# Side-chain substitutions in a minibinder against 3-aminobutyryl-CoA ammonia lyase

The target is 3-aminobutyryl-CoA ammonia lyase from Candidatus Fermentithermobacillaceae bacterium.

Target sequence: MEKKTCPDCQEKLPSHKTEETGLPAAFLRFRVSQMDVTYGGGIVAGGTVVKWFGDLATELCIRYDGDEGLLASYDLLEFKRPVYAGDYLEFKGRITKVGNRSRRIEMECYKVIAPDPDRGPTAAKVLPEPVLVARASGTVVAPKPKAKE

Starting minibinder: GDDDERITRASAIVSPEPREENGEQVYLVFILIRAEQADGKPKYYPAPERLVSEEDLEVLQELARDGARLAQIIRDNDGLITIDTLLEAIRNN

The two are predicted to dock like this:
């Protein structure tokens, strides 16, 4: 069977669909920058994490609708652990329900790498297990269709 | 939106470093509004991030302290808000 591979890296790209439903799934991975810090001690505000959830939700809607949509609301936002500059985060998300113009989305944010200053100022640790730091559930609204242009 | 929603918190999350655009300082701002529904359950209304001037940032921060006005803006826009709709509502309409 043919596999999709990156020509430069020879590795399998991840799936962007939920196996059980066929609905979009997506992820984001990045390192938290000093530019994201809001509070003392290198702490990122919960609202910044919500902004990142919005980025993931936007990708999901692009994959389903071909449009970014508008994030209408969240009915669940949980913050379980602080996020610091230098953390590596992995967000996972999926559309779980589709209405006429509504898309229900469930998302999680994990910390997977953290700074390890006890070993030195540039040391970091790959965590033995991802640590859930936040969850979000919400609704994106698709815009009304427009005539072709 | 729900007629009985009450705004319980509004936060403007502002980038720590301003950018310069056309010789003017601008700030990247994301707004998150927390409401309490009639049944006591929370609901959160995000306004996606946007670059704003220092003057507009001050307007948004002042609006964030006016929960009754925020609730009305949310109702008038059927729960779909952006920073542009917030600023439009203030610019004397």
């Amino acid at each position: 069977m043919e596999k999709k591979t990156c020509p430069d890296c020879q590795e399998k790209l991840p799936s962007h669909k939920t196996e059980e439903t066929g609905l979009p799934a997506a992820f984001l991975r990045f390192r938290v920058s000093q530019m994201d810090v809001t509070y003392g001690g290198g702490i990122v505000a919960g609202g910044t994490v919500v902004k990142w959830f919005g980025d993931l939700a936007t990708e999901l809607c692009i994959r389903y609708d071909g449009d970014e949509g508008l994030l209408a609301s969240y009915d669940l936002l949980e913050f379980k652990r602080p996020v610091y500059a230098g953390d590596y985060l992995e967000f996972k998300g999926r559309i779980t329900k589709v209405g006429n113009r509504s898309r229900r989305i469930e998302m999680e944010c994990y910390k997977v790498i953290a700074p390890d200053p006890d070993r030195g100022p540039t040391a970091a640790k790959v965590l033995p297990e991802p640590v859930l730091v936040a969850r979000a559930s919400g609704t994106v609204v698709a815009p009304k269709p427009k005539a072709k242009e | 939106g729900d007629d009985d929603e009450r705004i319980t918190r509004a936060s403007a999350i502002v980038s720590p470093e301003p950018r310069e655009e056309n010789g003017e300082q601008v700030y990247l701002v994301f707004i998150l509004i927390r409401a309490e529904q009639a049944d006591g359950k929370p609901k959160y209304y995000p306004a996606p991030e946007r670059l704003v001037s220092e003057e507009d940032l001050e307007v948004l921060q002042e609006l964030a302290r006016d929960g009754a006005r925020l609730a009305q803006i949310i109702r008038d826009n059927d729960g779909l808000i952006t920073i542009d709709t917030l600023l439009e509502a203030i610019r004397n309409n």

Every structure and every verdict on binding here comes from computation, and none from measurement.

## Step 1: Y45F

With Y45F, the design is about as likely to bind as before, by the model. Y45, on the binder's third strand, rests against target S73. Phenylalanine keeps that contact, which suggests that the hydroxyl is dispensable. Elsewhere, binder L32 picks up target L77, while binder I13 leaves target G47 and binder E49 loses its salt bridge to target K51. The starting design remains the current lead.

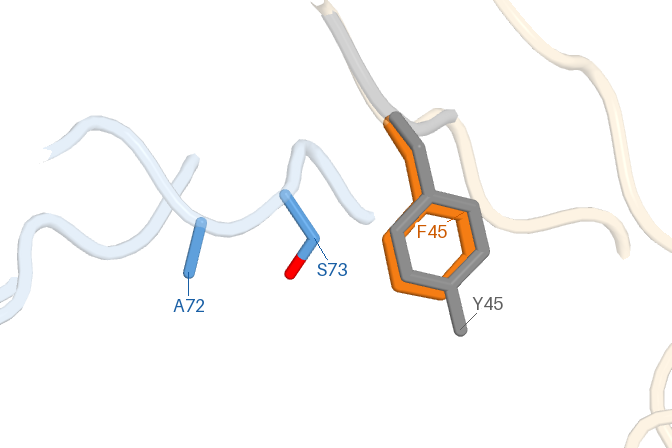
Y45F beside target A72 and S73, with the old side chain in gray, the new one in orange and target residues in blue. Only one of the repeated predictions is pictured each time, with dashes for its possible hydrogen bonds; the text follows the consensus of the predictions, so the two can differ.

## Step 2: P16L/Y45S/E49W

The combination P16L/Y45S/E49W underperforms badly in silico. In the current lead, P16 on the first strand only grazes target M35, Y45 lies against target S73, and the loop residue E49 pairs with target K51. Serine removes a ring and tryptophan removes the negative charge that complements the lysine. The variant cannot be placed reliably on the target, so its contacts are unknown, and no one substitution can be blamed.

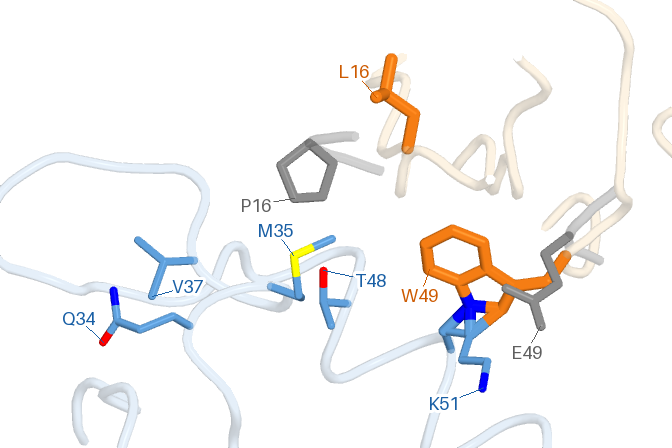
E49W and P16L, with target residues including M35, T48 and K51.

## Step 3: P46R

P46R is expected to hurt greatly. P46, on the binder's third strand, nestles against target L71 and Y74, a hydrophobic surface well suited to a compact nonpolar ring. Arginine is long and charged, and it lacks proline's restraint on the backbone. Any of these differences could matter, but the prediction yields no dependable complex to distinguish them. Proline stays.

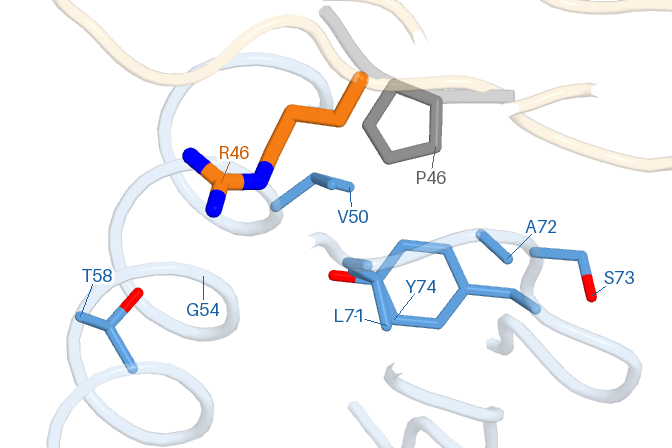
P46R near target V50, L71 and Y74.

## Step 4: P46V

P46V also leaves the design far less likely to bind, by the model, and without a well-defined position on the target. Valine is small and nonpolar, so greasiness alone does not appear to satisfy target L71 and Y74. Read together with the arginine result, this suggests that the site depends on the shape of the proline ring or the backbone geometry it imposes.

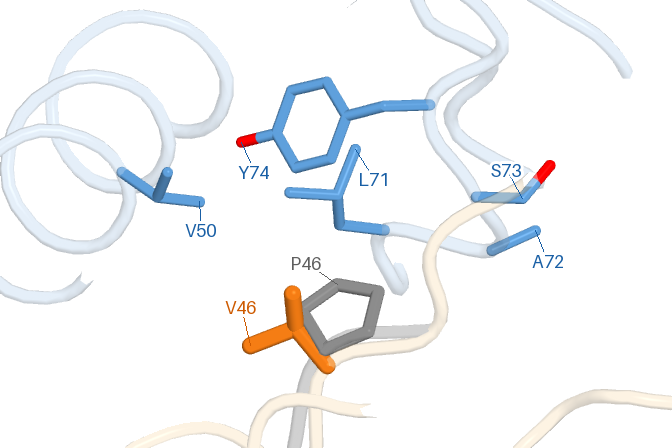
P46V laid onto the earlier design's pose, beside target L71 and Y74.

## Step 5: K43Y

The K43Y variant is far inferior by the score. K43, on the third strand, leans on target S73 without forming a salt bridge. Tyrosine replaces a slender, flexible, charged chain with a broad ring, which may be harder to accommodate there. That remains a guess, since the variant has no trustworthy arrangement on the target and the one old contact hardly explains so large a loss.

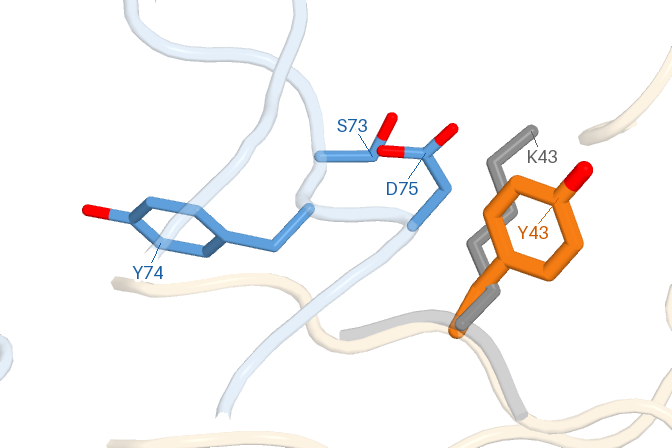
K43Y near target S73, Y74 and D75.

## Step 6: I13W/K43A/E49Q

Together, I13W/K43A/E49Q are expected to hurt severely, and the current lead stands. I13, on the first strand, sits against target G47 in a helix, and tryptophan demands much more room. Alanine removes most of the side chain that meets target S73, while glutamine keeps the size of E49 but cannot form its salt bridge with target K51. With the docking uncertain, these possible costs cannot be separated.

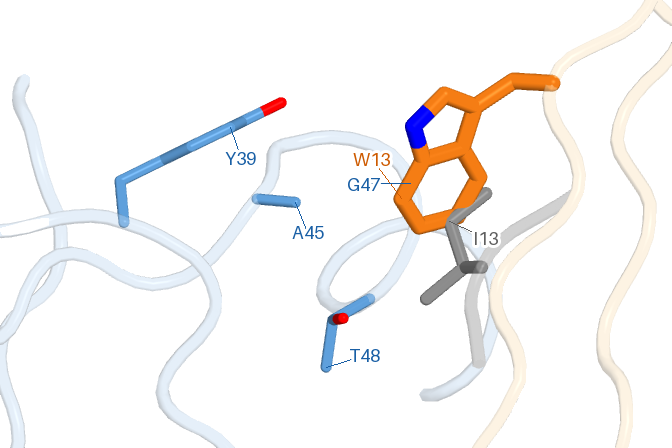
I13W laid onto the earlier design's pose, near target Y39, A45, G47 and T48.

## Step 7: F30L/Y45R/E49K/L80R

F30L/Y45R/E49K/L80R falls far below the current lead by the score. F30, on the binder's second strand, covers target V50 and K51, and the loop residue L80 lies against target A72 and V141. The substitutions remove the rings at 30 and 45, put a positive charge where glutamate faced target K51, and bring another to the nonpolar patch under L80. Each is a plausible liability, though no credible complex emerges to test any of them.

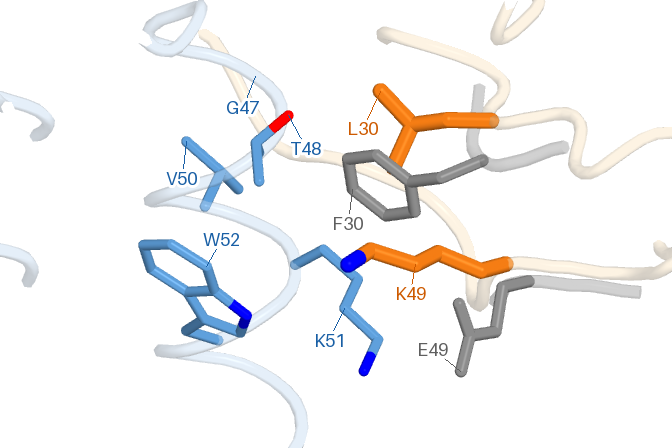
F30L and E49K laid onto the earlier design's pose, near target V50, K51 and W52.

## Step 8: P16I/Y44F/E49Y

P16I/Y44F/E49Y underperforms in silico. Y44, on the third strand, makes a backbone-to-backbone hydrogen bond with target Y74, and it packs against target Y74 and L77. Phenylalanine could in principle do both. However, tyrosine at 49 gives up the charge pairing with target K51, and isoleucine at 16 frees a backbone that proline restrained. The variant's placement is unresolved, so the loss belongs to the set as a whole.

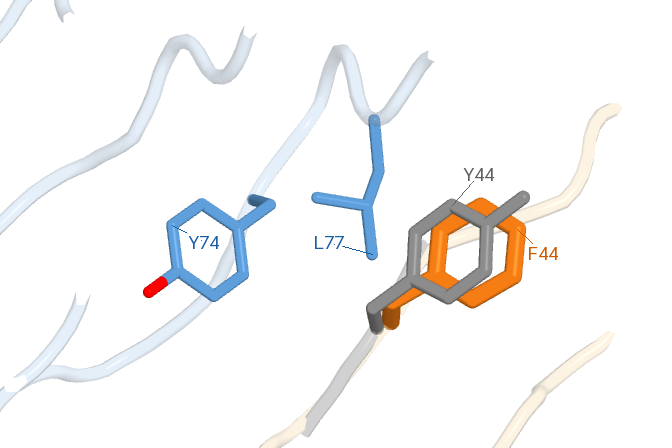
Y44F beside target Y74 and L77.

## Step 9: F30Q/Y45S/P46T/L80F

A design carrying F30Q/Y45S/P46T/L80F is much less likely to bind, by the model. Polar side chains replace the three rings that meet target V50 and K51, S73, and L71 and Y74, while a larger residue takes over the contact with target A72 and V141. No reliable complex is predicted. Losing P46 is a reasonable suspect given steps 3 and 4, but threonine is not tested alone.

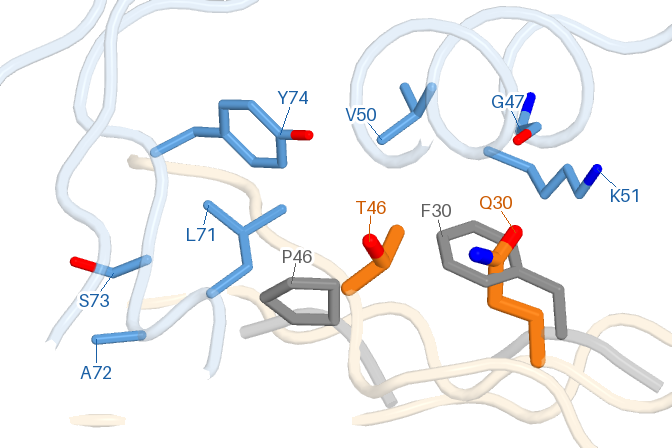
F30Q and P46T laid onto the earlier design's pose, near target V50, K51, L71 and Y74.

## Step 10: F30Y/Y44V/E49A

F30Y/Y44V/E49A is expected to do substantial harm, so the starting design is still the current lead. Tyrosine adds a hydroxyl to the ring over target V50 and K51. Valine offers much less surface to target Y74 and L77, and alanine cannot pair with target K51. The two truncations could plausibly cost contact, but the model settles on no clear arrangement and the individual effects are unknown.

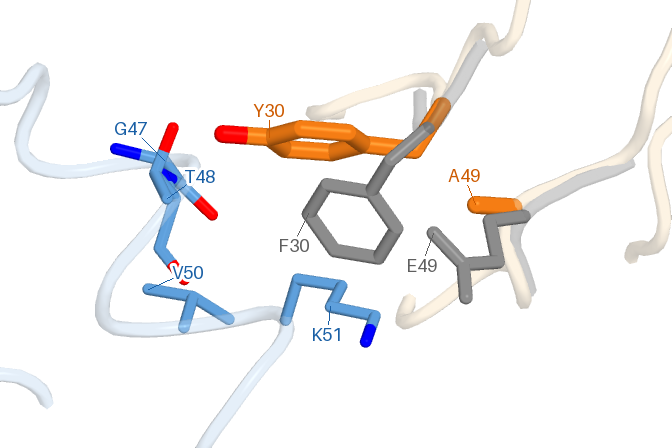
F30Y and E49A laid onto the earlier design's pose, near target G47, V50 and K51.

## Step 11: Y44W

Y44W outperforms the starting design in silico and becomes the current lead. Tryptophan keeps the backbone hydrogen bond to target Y74 and the packing on Y74 and L77, and it also reaches target D75 and L76. The larger ring system probably helps by covering more of this target strand while leaving the main-chain pairing intact. Because the substitution is made alone, the gain can be assigned to it.

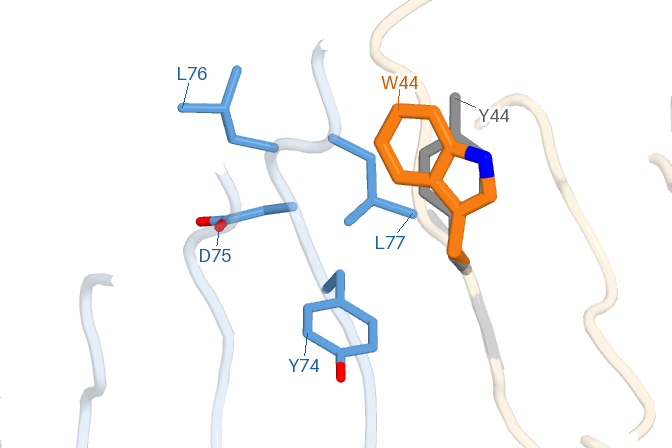
Y44W against target Y74, D75, L76 and L77.

## Step 12: F30Y/Y45H/E49Q

Added to the W44 design, F30Y/Y45H/E49Q is markedly inferior by the score. The ring over target V50 and K51 gains a hydroxyl, the ring on target S73 becomes smaller and more polar, and the partner of target K51 loses its charge. These substitutions look conservative, yet the variant cannot be docked with any assurance. Which of them matters is unresolved, and none is kept.

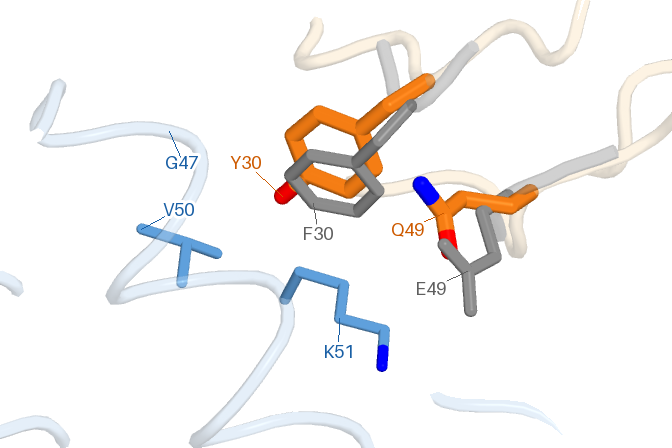
F30Y and E49Q near target G47, V50 and K51.

## Step 13: I13K/K43R/L51D/L80A

I13K/K43R/L51D/L80A sharply underperforms the current lead in silico. There, L80 touches target L70 as well as A72 and V141, a patch that alanine is probably too short to cover. Lysine brings a charge toward target G47, and arginine broadens the tip of the residue beside target S73. Binder L51, on the fourth strand, has no lasting target contact, so aspartate there might act through the binder's own fold. The prediction is too uncertain to show new contacts or single out a cause.

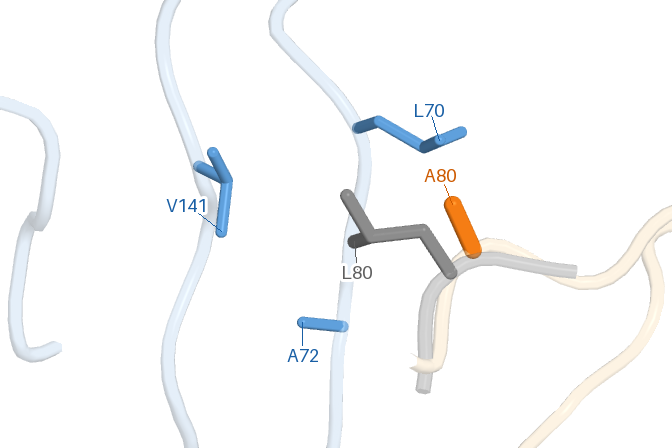
L80A beside target L70, A72 and V141.

## Step 14: Y45N

Y45N makes binding far less likely, by the model, and leaves no convincing complex. Asparagine replaces the ring against target S73 with a short polar amide. Since phenylalanine is tolerated in step 1, the position seems to need a broad, largely nonpolar ring rather than a hydrogen-bonding group. This also fits the poor showing of the sets containing serine, arginine or histidine here.

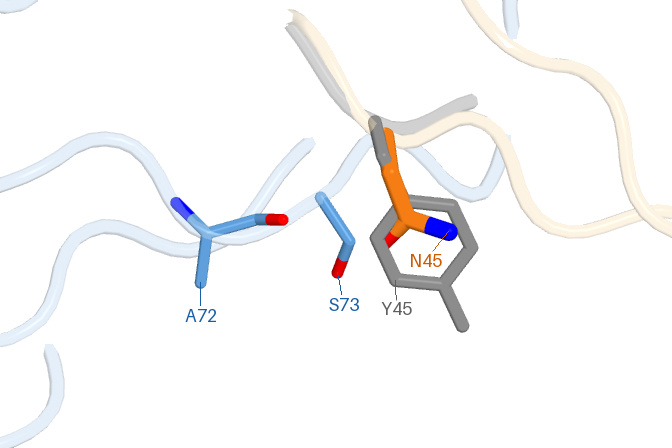
Y45N near target A72 and S73.

## Step 15: S15I

S15I is expected to hurt, and the W44 design remains the current lead. S15, on the first strand, makes no persistent contact, whereas isoleucine reaches target G47. At the same time, binder I13 loses its own contact with G47, and binder E17 comes close to target D36. One packing contact is thus traded for another, and repulsion between the two acidic side chains may account for the loss.

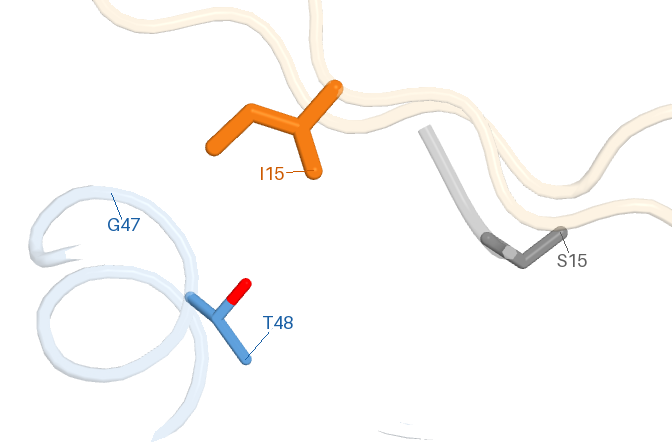
S15I near target G47 and T48, with the old binder laid onto the new pose.

## Step 16: I13Q/S15I/E17K/V59A

I13Q/S15I/E17K/V59A is superior by the score, and all four substitutions pass into the current lead. I15 again packs on target G47, where the absence of a side chain lets a neighbor approach closely. Q13 trades the packing of isoleucine for hydrogen bonds to target Y39 and the backbone of G47. K17 forms a salt bridge with target D36, whereas E17 had no stable contact in the preceding lead. Position 59, in the binder's second helix, stays out of steady contact as either valine or alanine.

The comparison with step 15 is instructive. The same isoleucine now has a neighbor with a separate role at 13 and a complementary charge at 17. The first-strand substitutions plausibly work together, although their individual shares are unknown.

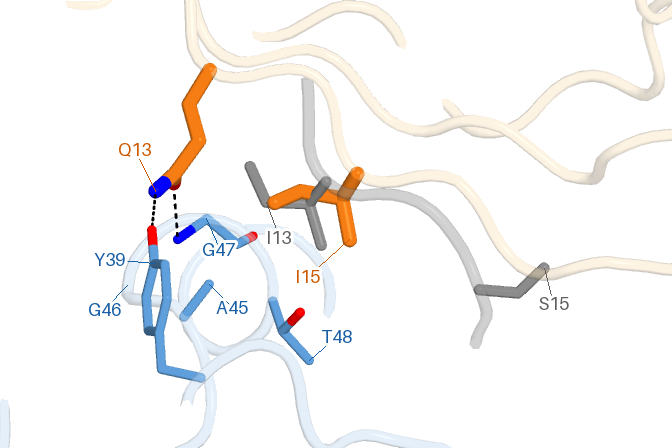
I13Q and S15I near target Y39, G47 and T48, with the old binder laid onto the new pose.

## Step 17: P16K/F30Y/Y45F

With P16K/F30Y/Y45F, the design is more likely to bind, by the model, and becomes the current lead. Position 16 has no consistent target contact before or after. F30 touches target G47, V50 and K51 in the preceding lead, and Y30 keeps G47 and K51 but lets go of V50. F45 preserves the contact with target S73. These contacts do not explain the gain, and no one substitution can claim it. F30Y also occurs in steps 10 and 12, a reminder that a poor combination does not condemn each of its members.

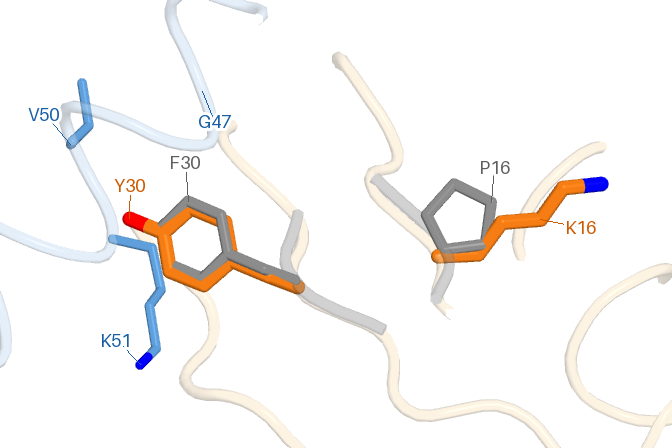
F30Y and P16K, with target G47, V50 and K51.

## The resulting design

The best design overall carries I13Q/S15I/P16K/E17K/F30Y/Y44W/Y45F/V59A. It far outperforms the starting design in silico, and its interface is predicted with confidence.

Final sequence: GDDDERITRASAQVIKKPREENGEQVYLVYILIRAEQADGKPKWFPAPERLVSEEDLEALQELARDGARLAQIIRDNDGLITIDTLLEAIRNN

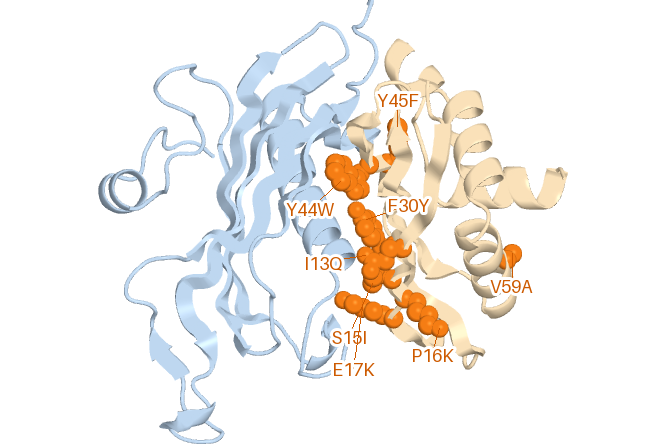
The whole final complex, with the target in pale blue, the binder in pale orange and the side chains that differ from the start as orange spheres.

## What this target wants from a binder

The predictions favor a binder strand laid against the target around L71 to L77, with a backbone hydrogen bond from binder position 44 to target Y74. Tryptophan is preferred at 44, where it spans target Y74 to L77. Position 45 accepts phenylalanine or tyrosine against target S73, with lysine retained at 43 and proline at 46 against target L71 and Y74. The clearest things to avoid, each tested alone, are tyrosine at 43, asparagine at 45, and arginine or valine at 46.

On the target's helical surface, the favored arrangement combines a hydrogen-bonding glutamine at binder position 13, a nonpolar isoleucine at 15 and a lysine at 17 opposite target D36. Isoleucine at 15 is disfavored when I13 and the acidic E17 remain. An aromatic residue at 30 covers target G47 and K51, and binder L32 covers target V50.

The best-scoring design also keeps an acidic E49 opposite target K51 and a nonpolar L80 on target L70, A72 and V141. Every set that alters either is predicted to be worse, but neither is changed alone, and the salt bridge disappears in step 1 with no net penalty. Keeping them is therefore a cautious reading of the predictions rather than a demonstrated requirement.